# A helical minibinder against bacteriocin-protection protein

A glycine in a loop between two helices was the most distinctive residue of this site on the target, bacteriocin-protection protein. With no side chain, it left its backbone open to a partner. Methionines and a proline lay nearby, bordered by charged residues. The binder, an 81-residue miniprotein, faced this surface with two helices.

Target sequence: MKANDDLPVVTFETREQLRAWLMENHATSAGIWLRIYKKASGVQSVAFEEVLDEGLCFGWSESMRRKGDEQSYLQKFTPRRTKGTTSKRNLEHAKRLIEEGKMMPAGLRALGMA

Starting binder: SLEDDPGATEEERKTAKTLRTFKITIENAIEMIQVTIQVGIDEKKSGKLNKETLKKVLLTIARHIENAVKYMIAVVKMHFQ

Predicted starting complex, target first:
């Protein structure tokens, strides 16, 4: 397993690119630093709320932020290691993600719903 | 898992990886379809299903299938184009 400082920096322009990466890597990767561009920069980038949704789908979570460059920040994004208490907000988001066809079994297991 | 055959070509290894990815994708989709059906059953505590509940379940199933197929197509494009 890698220490936090060893995680690769990855940029995704779209939610679909992030999701494709998670489909392939969510079960084996120790995590990444997501470079997310600020909306004012004009650079195409996955939005933070999309990262939150995909994290719920695959059982991954956001934590620390680091400064990126003038136009971006780095978001630590890693597999969830412990089941958290399932909040009402997470249950509502999980229901929506199931109805949208986006929820994955790994996400349900991380939420204690499977 | 990936083929670890030292005699395999790169194309053979990509094909094996792609087919393994299809298997996992379909297994995940089947599990989510089963969850979707079970949620619909649980929401009908009277034992009666109305047509709106069945419609929502079918639409949700269709979305899971659609997303699985879209991903498998994207994987083929990624590995072979």
């Amino acid at each position: 397993m890698k220490a936090n400082d060893d995680l690769p920096v990855v940029t995704f322009e779209t939610r679909e690119q992030l999701r494709a990466w998670l489909m392939e890597n969510h079960a084996t990767s120790a995590g990444i630093w997501l470079r997310i561009y600020k909306k004012a920069s004009g650079v195409q980038s996955v939005a933070f709320e999309e990262v939150l949704d995909e994290g719920l789908c695959f059982g991954w979570s956001e934590s620390m932020r680091r400064k990126g460059d003038e136009q971006s920040y780095l978001q630590k994004f890693t597999p969830r290691r412990t089941k958290g208490t399932t909040s009402k907000r997470n249950l509502e988001h999980a229901k929506r993600l199931i109805e949208e066809g986006k929820m994955m079994p790994a996400g349900l297991r991380a939420l204690g719903m499977a | 898992s990936l083929e670890d055959d030292p005699g395999a070509t790169e194309e053979e290894r990509k094909t094996a990886k792609t087919l393994r990815t299809f298997k996992i994708t379909i297994e995940n989709a089947i599990e989510m379809i089963q969850v979707t059906i079970q949620v619909g059953i649980d929401e009908k505590k009277s034992g009666k299903l109305n047509k709106e509940t069945l419609k929502k379940v079918l639409l949700t199933i269709a979305r899971h299938i659609e997303n699985a197929v879209k991903y498998m197509i994207a994987v083929v494009k990624m590995h072979f184009q």

All structures and binding outcomes here were computed predictions, and none was measured. Each trial made one swap in the template, meaning the best design up to that point.

## Helix 1 at the methionine patch

Trial 1 changed binder Asn28 to Leu, at a helix 1 position that rested against target Met104 and Pro105. With this swap made, the binder was predicted to bind far worse. Leucine kept both contacts and reached target Met23. Elsewhere, binder Met78 gained target Ala20, and binder Thr60 lost target Glu99. The branched, nonpolar side chain may have shifted how the helices sat, though the contacts did not explain so large a loss.

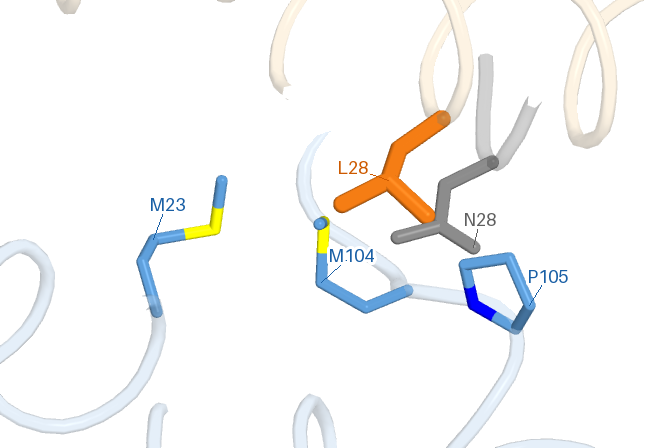
Binder Asn28 (gray) to Leu (orange), with target Met23, Met104 and Pro105 in blue. Dashes in these pictures mark polar contacts in a single prediction; a bond that most other predictions lack is treated as absent in the text.

## The later turns of helix 2

Trial 2 changed binder His79 to Lys, near the end of helix 2, where the histidine had no lasting contact with the target. In simulations of the complex, the variant bound about as favorably as the template. Lysine found no steady partner either, which probably left its charge with little to act on.

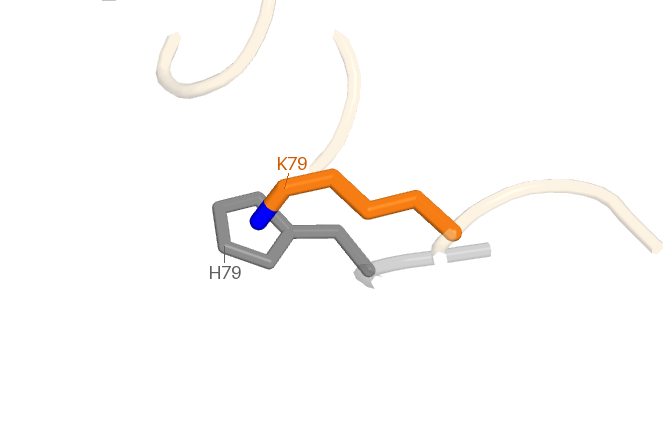
Binder His79 to Lys, with no target residue near enough to draw.

Trial 3 changed binder Val69 to Pro, another helix 2 position without a steady target contact. Following the swap, the modelled complex was more stable, and this variant became the template. Proline also stayed clear of the target, but binder Lys17 now packed against target Glu24, and binder Thr21 against target Met23 and Glu24. Binder His64 lost its hydrogen bond to the backbone of target Ile98. Proline tends to bend helices, so it may have reseated the binder.

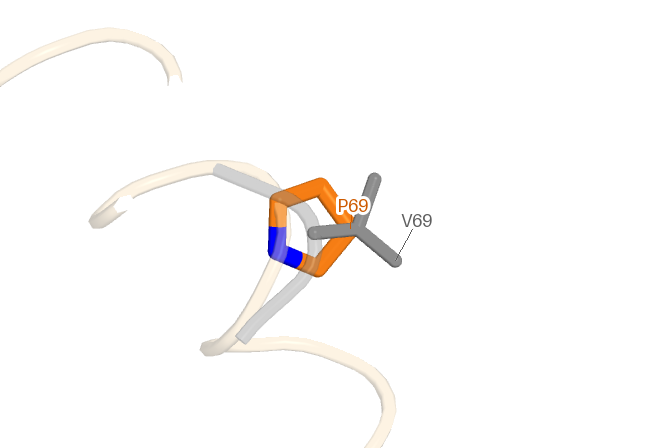
Binder Val69 to Pro, with no target residue within drawing range.

## Around target Met23 and Arg19

Trial 4 changed binder Asn28 to Glu, at the position lying against target Met104 and Pro105. The swap had essentially no effect on predicted binding. Glutamate kept those contacts and hydrogen-bonded to target His26, while binder Tyr71 lost its bond to the backbone of target Gly101. The gain and loss may have offset each other.

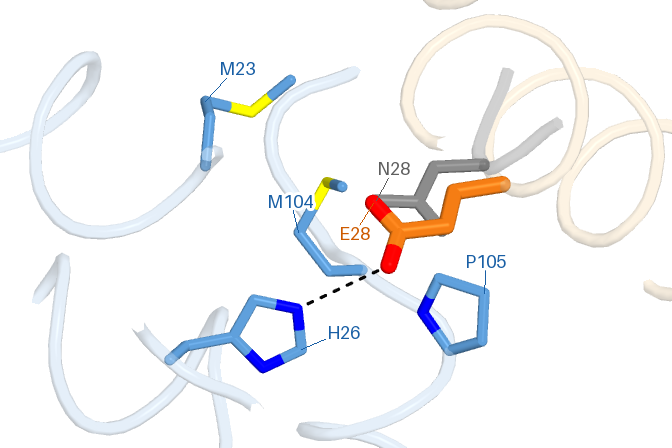
Binder Asn28 to Glu, with target Met23, His26, Met104 and Pro105.

Trial 5 changed binder Tyr71 to Trp on helix 2. The tyrosine had touched target Arg19 and Met104, and hydrogen-bonded to target Arg19 and the Gly101 backbone. Predicted recognition of the target was about equal to the template's. Tryptophan made neither bond but lay against target Arg19, Met23 and Lys102, so its broader ring plausibly made up the difference.

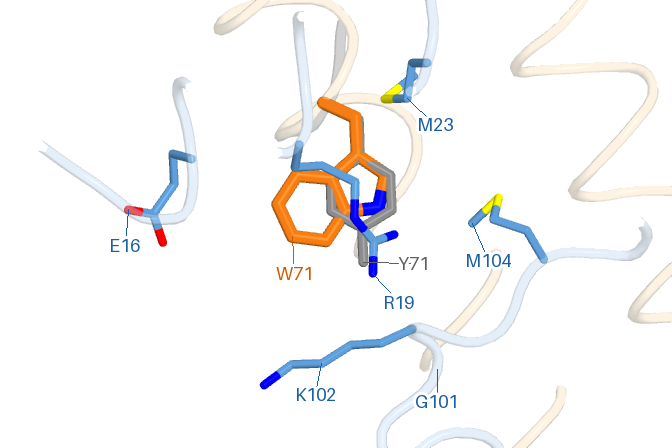
Binder Tyr71 to Trp, with target Glu16, Arg19, Met23, Gly101, Lys102 and Met104.

Trial 6 changed binder Thr25 to Val, where helix 1 leaned on target Met23. With this swap made, the binder was expected to bind better, and Val25 joined Pro69 in the template. The contact with target Met23 remained. Valine has nearly the shape of threonine, with a methyl in place of the hydroxyl, and likely offered the methionine a better nonpolar match.

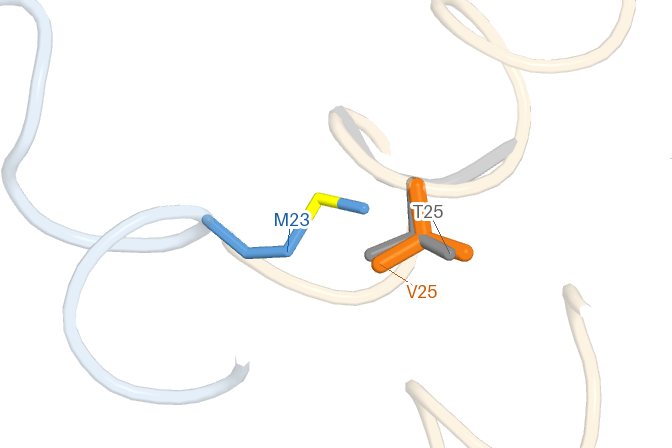
Binder Thr25 to Val, beside target Met23.

Trial 7 changed binder Tyr71 to Asp. In this template the tyrosine lay against target Arg19 and Met23, with hydrogen bonds to target Arg19 and the Gly101 backbone. In simulations, the variant bound about as favorably as the template. Aspartate still touched both side chains and formed a salt bridge with the arginine, while binder Ile24 reached target Met23. The charge pair may have compensated for losing the ring and the backbone bond.

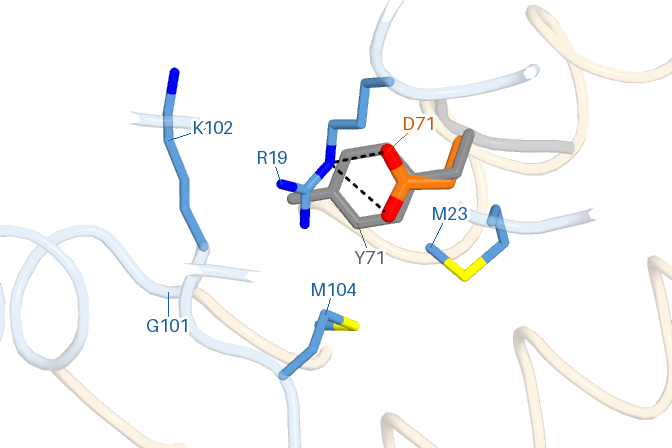
Binder Tyr71 to Asp, with target Arg19, Met23, Gly101, Lys102 and Met104.

## The edge at target Glu24

Trial 8 changed binder Met78 to Tyr, late in helix 2, where it had covered target Ala20, Trp21 and Glu24. Following the swap, the computed complex was about equally stable. Tyrosine kept only the alanine and tryptophan contacts. Binder Lys17 and His79 also stopped packing against target Glu24, while binder His64 gained target Ile98. Packing seemed to have been redistributed at little cost.

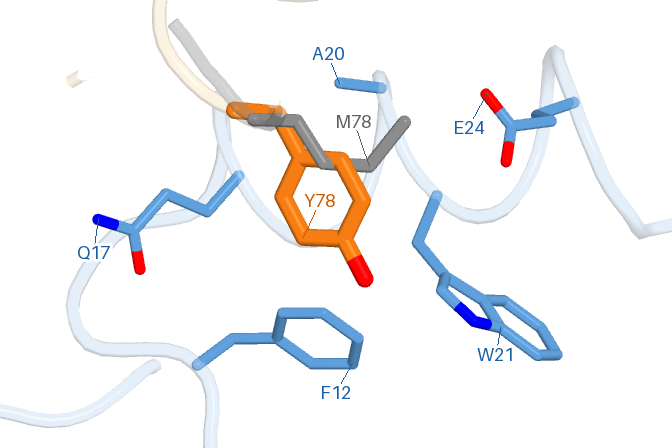
Binder Met78 to Tyr, with target Phe12, Gln17, Ala20, Trp21 and Glu24.

Trial 9 changed binder Lys17 to Phe, on helix 1, where the lysine ran alongside target Glu24. The swap weakened predicted binding. Phenylalanine still touched that glutamate, and binder Arg20 formed a salt bridge with it, but binder Glu3 brought a like charge close. Binder Thr21 lost target Met23, and binder Met78 lost target Ala20 and Trp21. Replacing a flexible positive side chain with a ring probably unsettled this acidic edge.

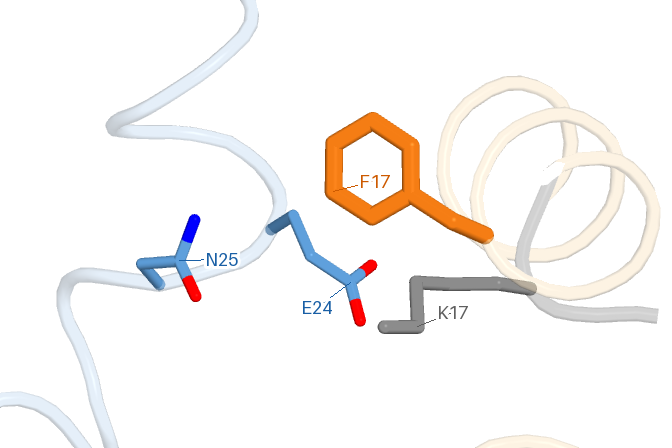
Binder Lys17 to Phe, with target Glu24 and Asn25.

## Helix 2 along the glycine loop

Trial 10 changed binder Arg63 to His. The arginine had hydrogen-bonded to the backbone of target Glu99 and rested on target Glu100. Modelled recognition of the target roughly matched the template's. Histidine reproduced both interactions, suggesting that a hydrogen-bond donor could serve here without a full positive charge.

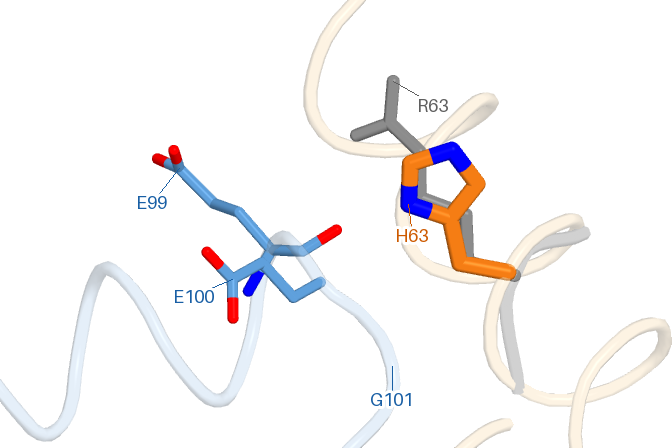
Binder Arg63 to His, with target Glu99, Glu100 and Gly101.

Trial 11 changed binder His64 to Ile, where the histidine sat against target Gly101. With isoleucine in place, the binder was predicted to bind about equally well. The new side chain covered the same glycine. Histidine made no hydrogen bond to the target in this template, so its polar atoms were probably dispensable.

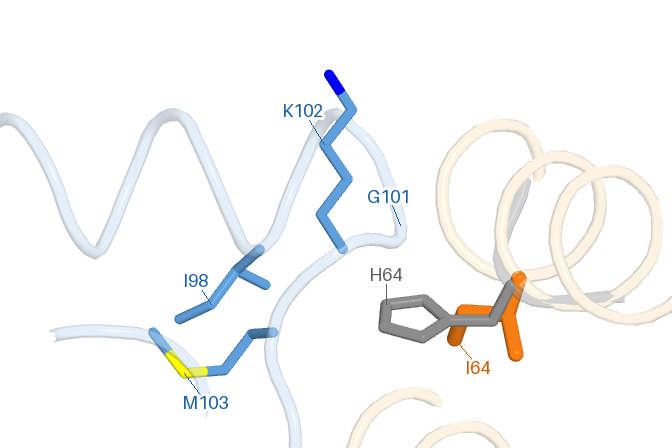
Binder His64 to Ile, with target Ile98, Gly101, Lys102 and Met103.

Trial 12 changed binder His64 to Phe, again at the contact with target Gly101. The simulated variant bound about as favorably as the template. Phenylalanine touched both that glycine and target Ile98, and binder Thr60 gained target Glu99. The position apparently accepted several shapes without rewarding extra contact.

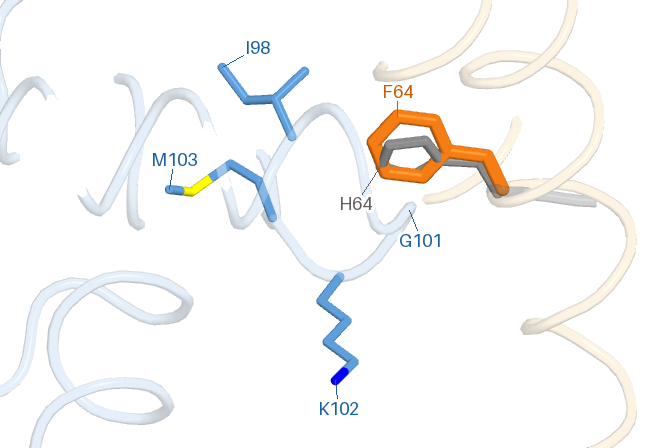
Binder His64 to Phe, with target Ile98, Gly101, Lys102 and Met103.

## Helix 1 over target Pro105

Trial 13 changed binder Glu31 to Asn. The glutamate had lain against target Pro105 and formed a salt bridge with target Arg109. Following the swap, the predicted stability of the complex was about the same. Asparagine kept the proline contact without the bridge. Charge pairs exposed to water often contribute little, which may have been the case here.

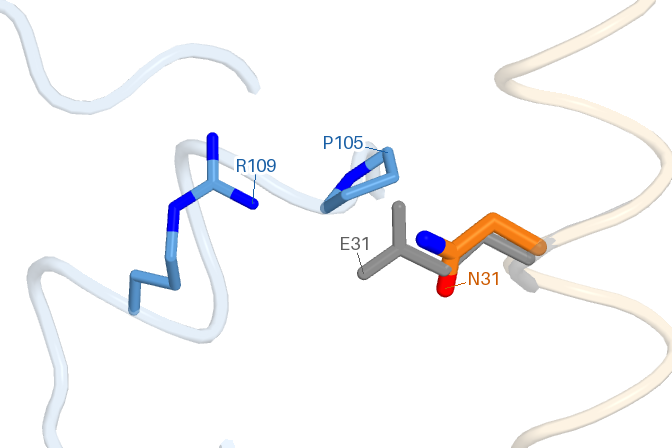
Binder Glu31 to Asn, with target Pro105 and Arg109.

Trial 14 changed binder Asn28 to Thr, where asparagine met target Met104 and Pro105. The swap had no appreciable effect on computed binding. Threonine held both contacts. Asparagine, glutamate and threonine all carry a polar group that leucine lacks, so polarity may have mattered here despite the nonpolar neighbors.

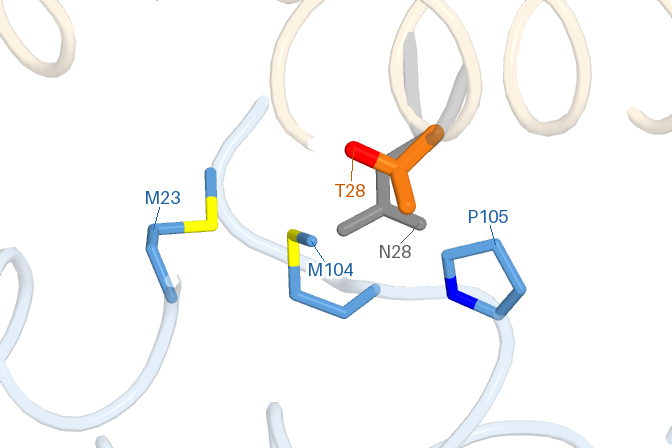
Binder Asn28 to Thr, with target Met23, Met104 and Pro105.

## Helix 2 and the target's positive charges

Trial 15 changed binder Lys56 to Leu, where the lysine had stood near the like charge of target Lys95. Predicted recognition of the target was level with the template's. Leucine removed that pairing and touched target Glu99. The two flexible lysines had probably repelled each other only weakly.

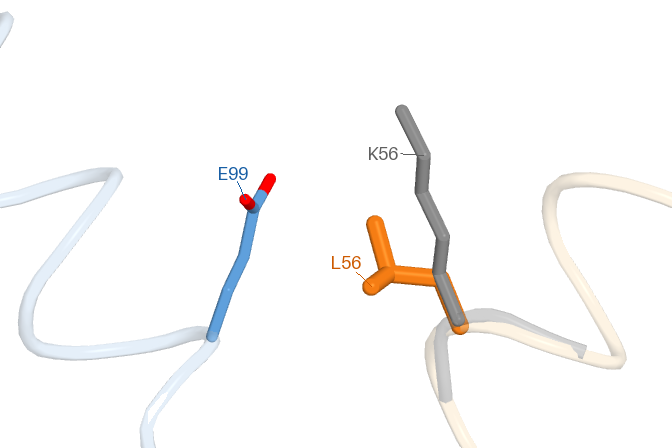
Binder Lys56 to Leu, beside target Glu99.

Trial 16 changed binder Tyr71 to Lys, replacing the residue that touched target Arg19 and Met23 and hydrogen-bonded to target Arg19 and the Gly101 backbone. With this swap made, the binder was expected to bind far worse. Lysine kept the packing, lost both bonds and set a positive charge beside the arginine, while binder His64 gained target Ile98. Tryptophan had lost the same bonds without penalty and aspartate had been tolerated, so repulsion was the likeliest cause.

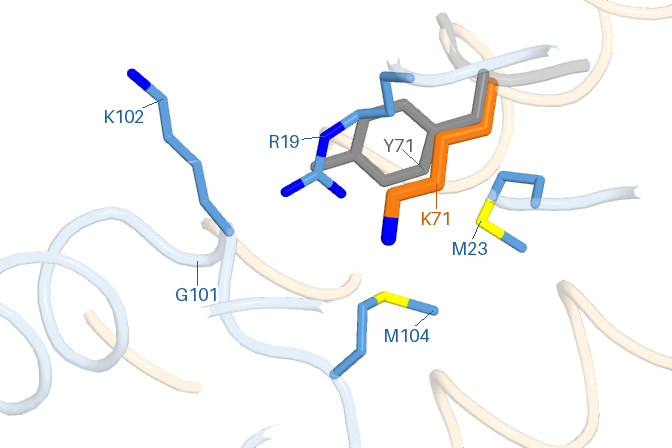
Binder Tyr71 to Lys, with target Arg19, Met23, Gly101, Lys102 and Met104.

## The rim at target Leu108 and Arg109

Trial 17 changed binder Val35 to Ser, at a helix 1 position that only grazed target Leu108. In simulations, the variant bound about as favorably as the template. Serine brushed the leucine just as lightly, so there was probably little nonpolar contact to lose.

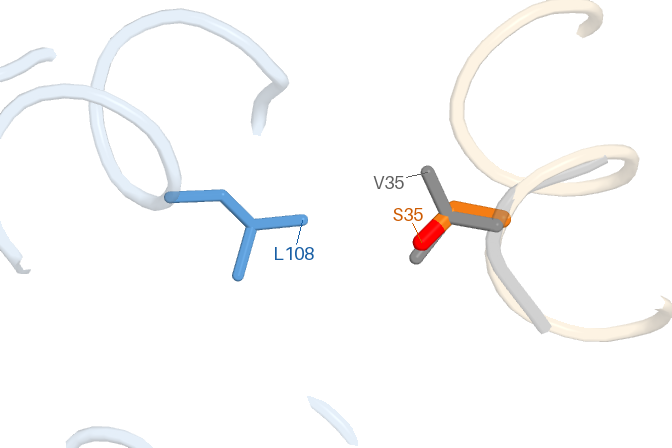
Binder Val35 to Ser, beside target Leu108.

Trial 18 changed binder Glu31 to Phe, where glutamate touched target Pro105 and paired with target Arg109. Following the swap, the modelled complex was about equally stable. The ring retained only the proline contact. As with asparagine, this suggested that the salt bridge was dispensable.

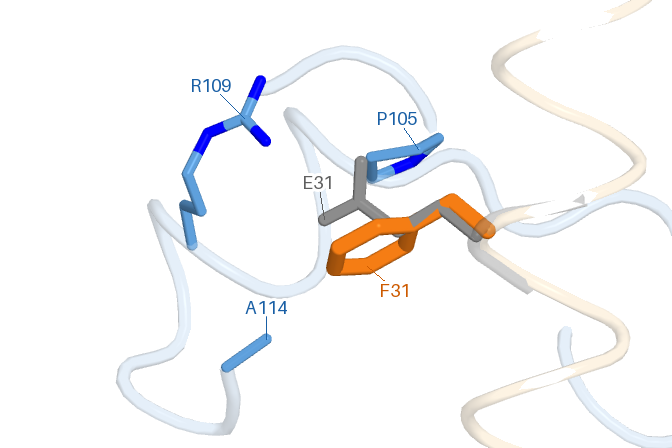
Binder Glu31 to Phe, with target Pro105, Arg109 and Ala114.

## The whole interface

The best design carried two swaps, Val69 to Pro and Thr25 to Val, and was predicted to bind far better than the starting binder, with a confidently modelled interface.

Final binder: SLEDDPGATEEERKTAKTLRTFKIVIENAIEMIQVTIQVGIDEKKSGKLNKETLKKVLLTIARHIENAPKYMIAVVKMHFQ

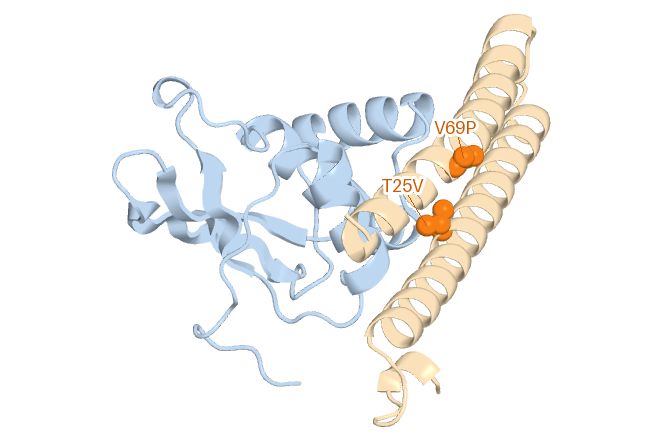
The final complex, with the target pale blue, the binder pale orange, and binder Val25 and Pro69 as orange spheres.

The predictions favored a binder that spanned the target's Met23 helix and Gly101 loop. On binder helix 1, they preferred nonpolar valine to threonine at position 25, against target Met23, and lysine to phenylalanine at 17, beside target Glu24. Position 28 suited a polar side chain. On helix 2, position 71 accepted an aromatic or acidic residue facing target Arg19, and proline at 69 appeared to help indirectly, an effect that may be specific to this fold.

Binder Met32 covered target Met103, Met104, Pro105 and Leu108, binder Asn67 bonded to the backbone of target Glu100 and Gly101, and binder Thr21 met target Met23 and Glu24, but none of the three was varied. Binder positions 31, 35, 56, 63, 64, 78 and 79 tolerated the swaps tried without gain. The predictions argued against phenylalanine at binder position 17 and, most strongly, against leucine at 28 and a positive charge at 71.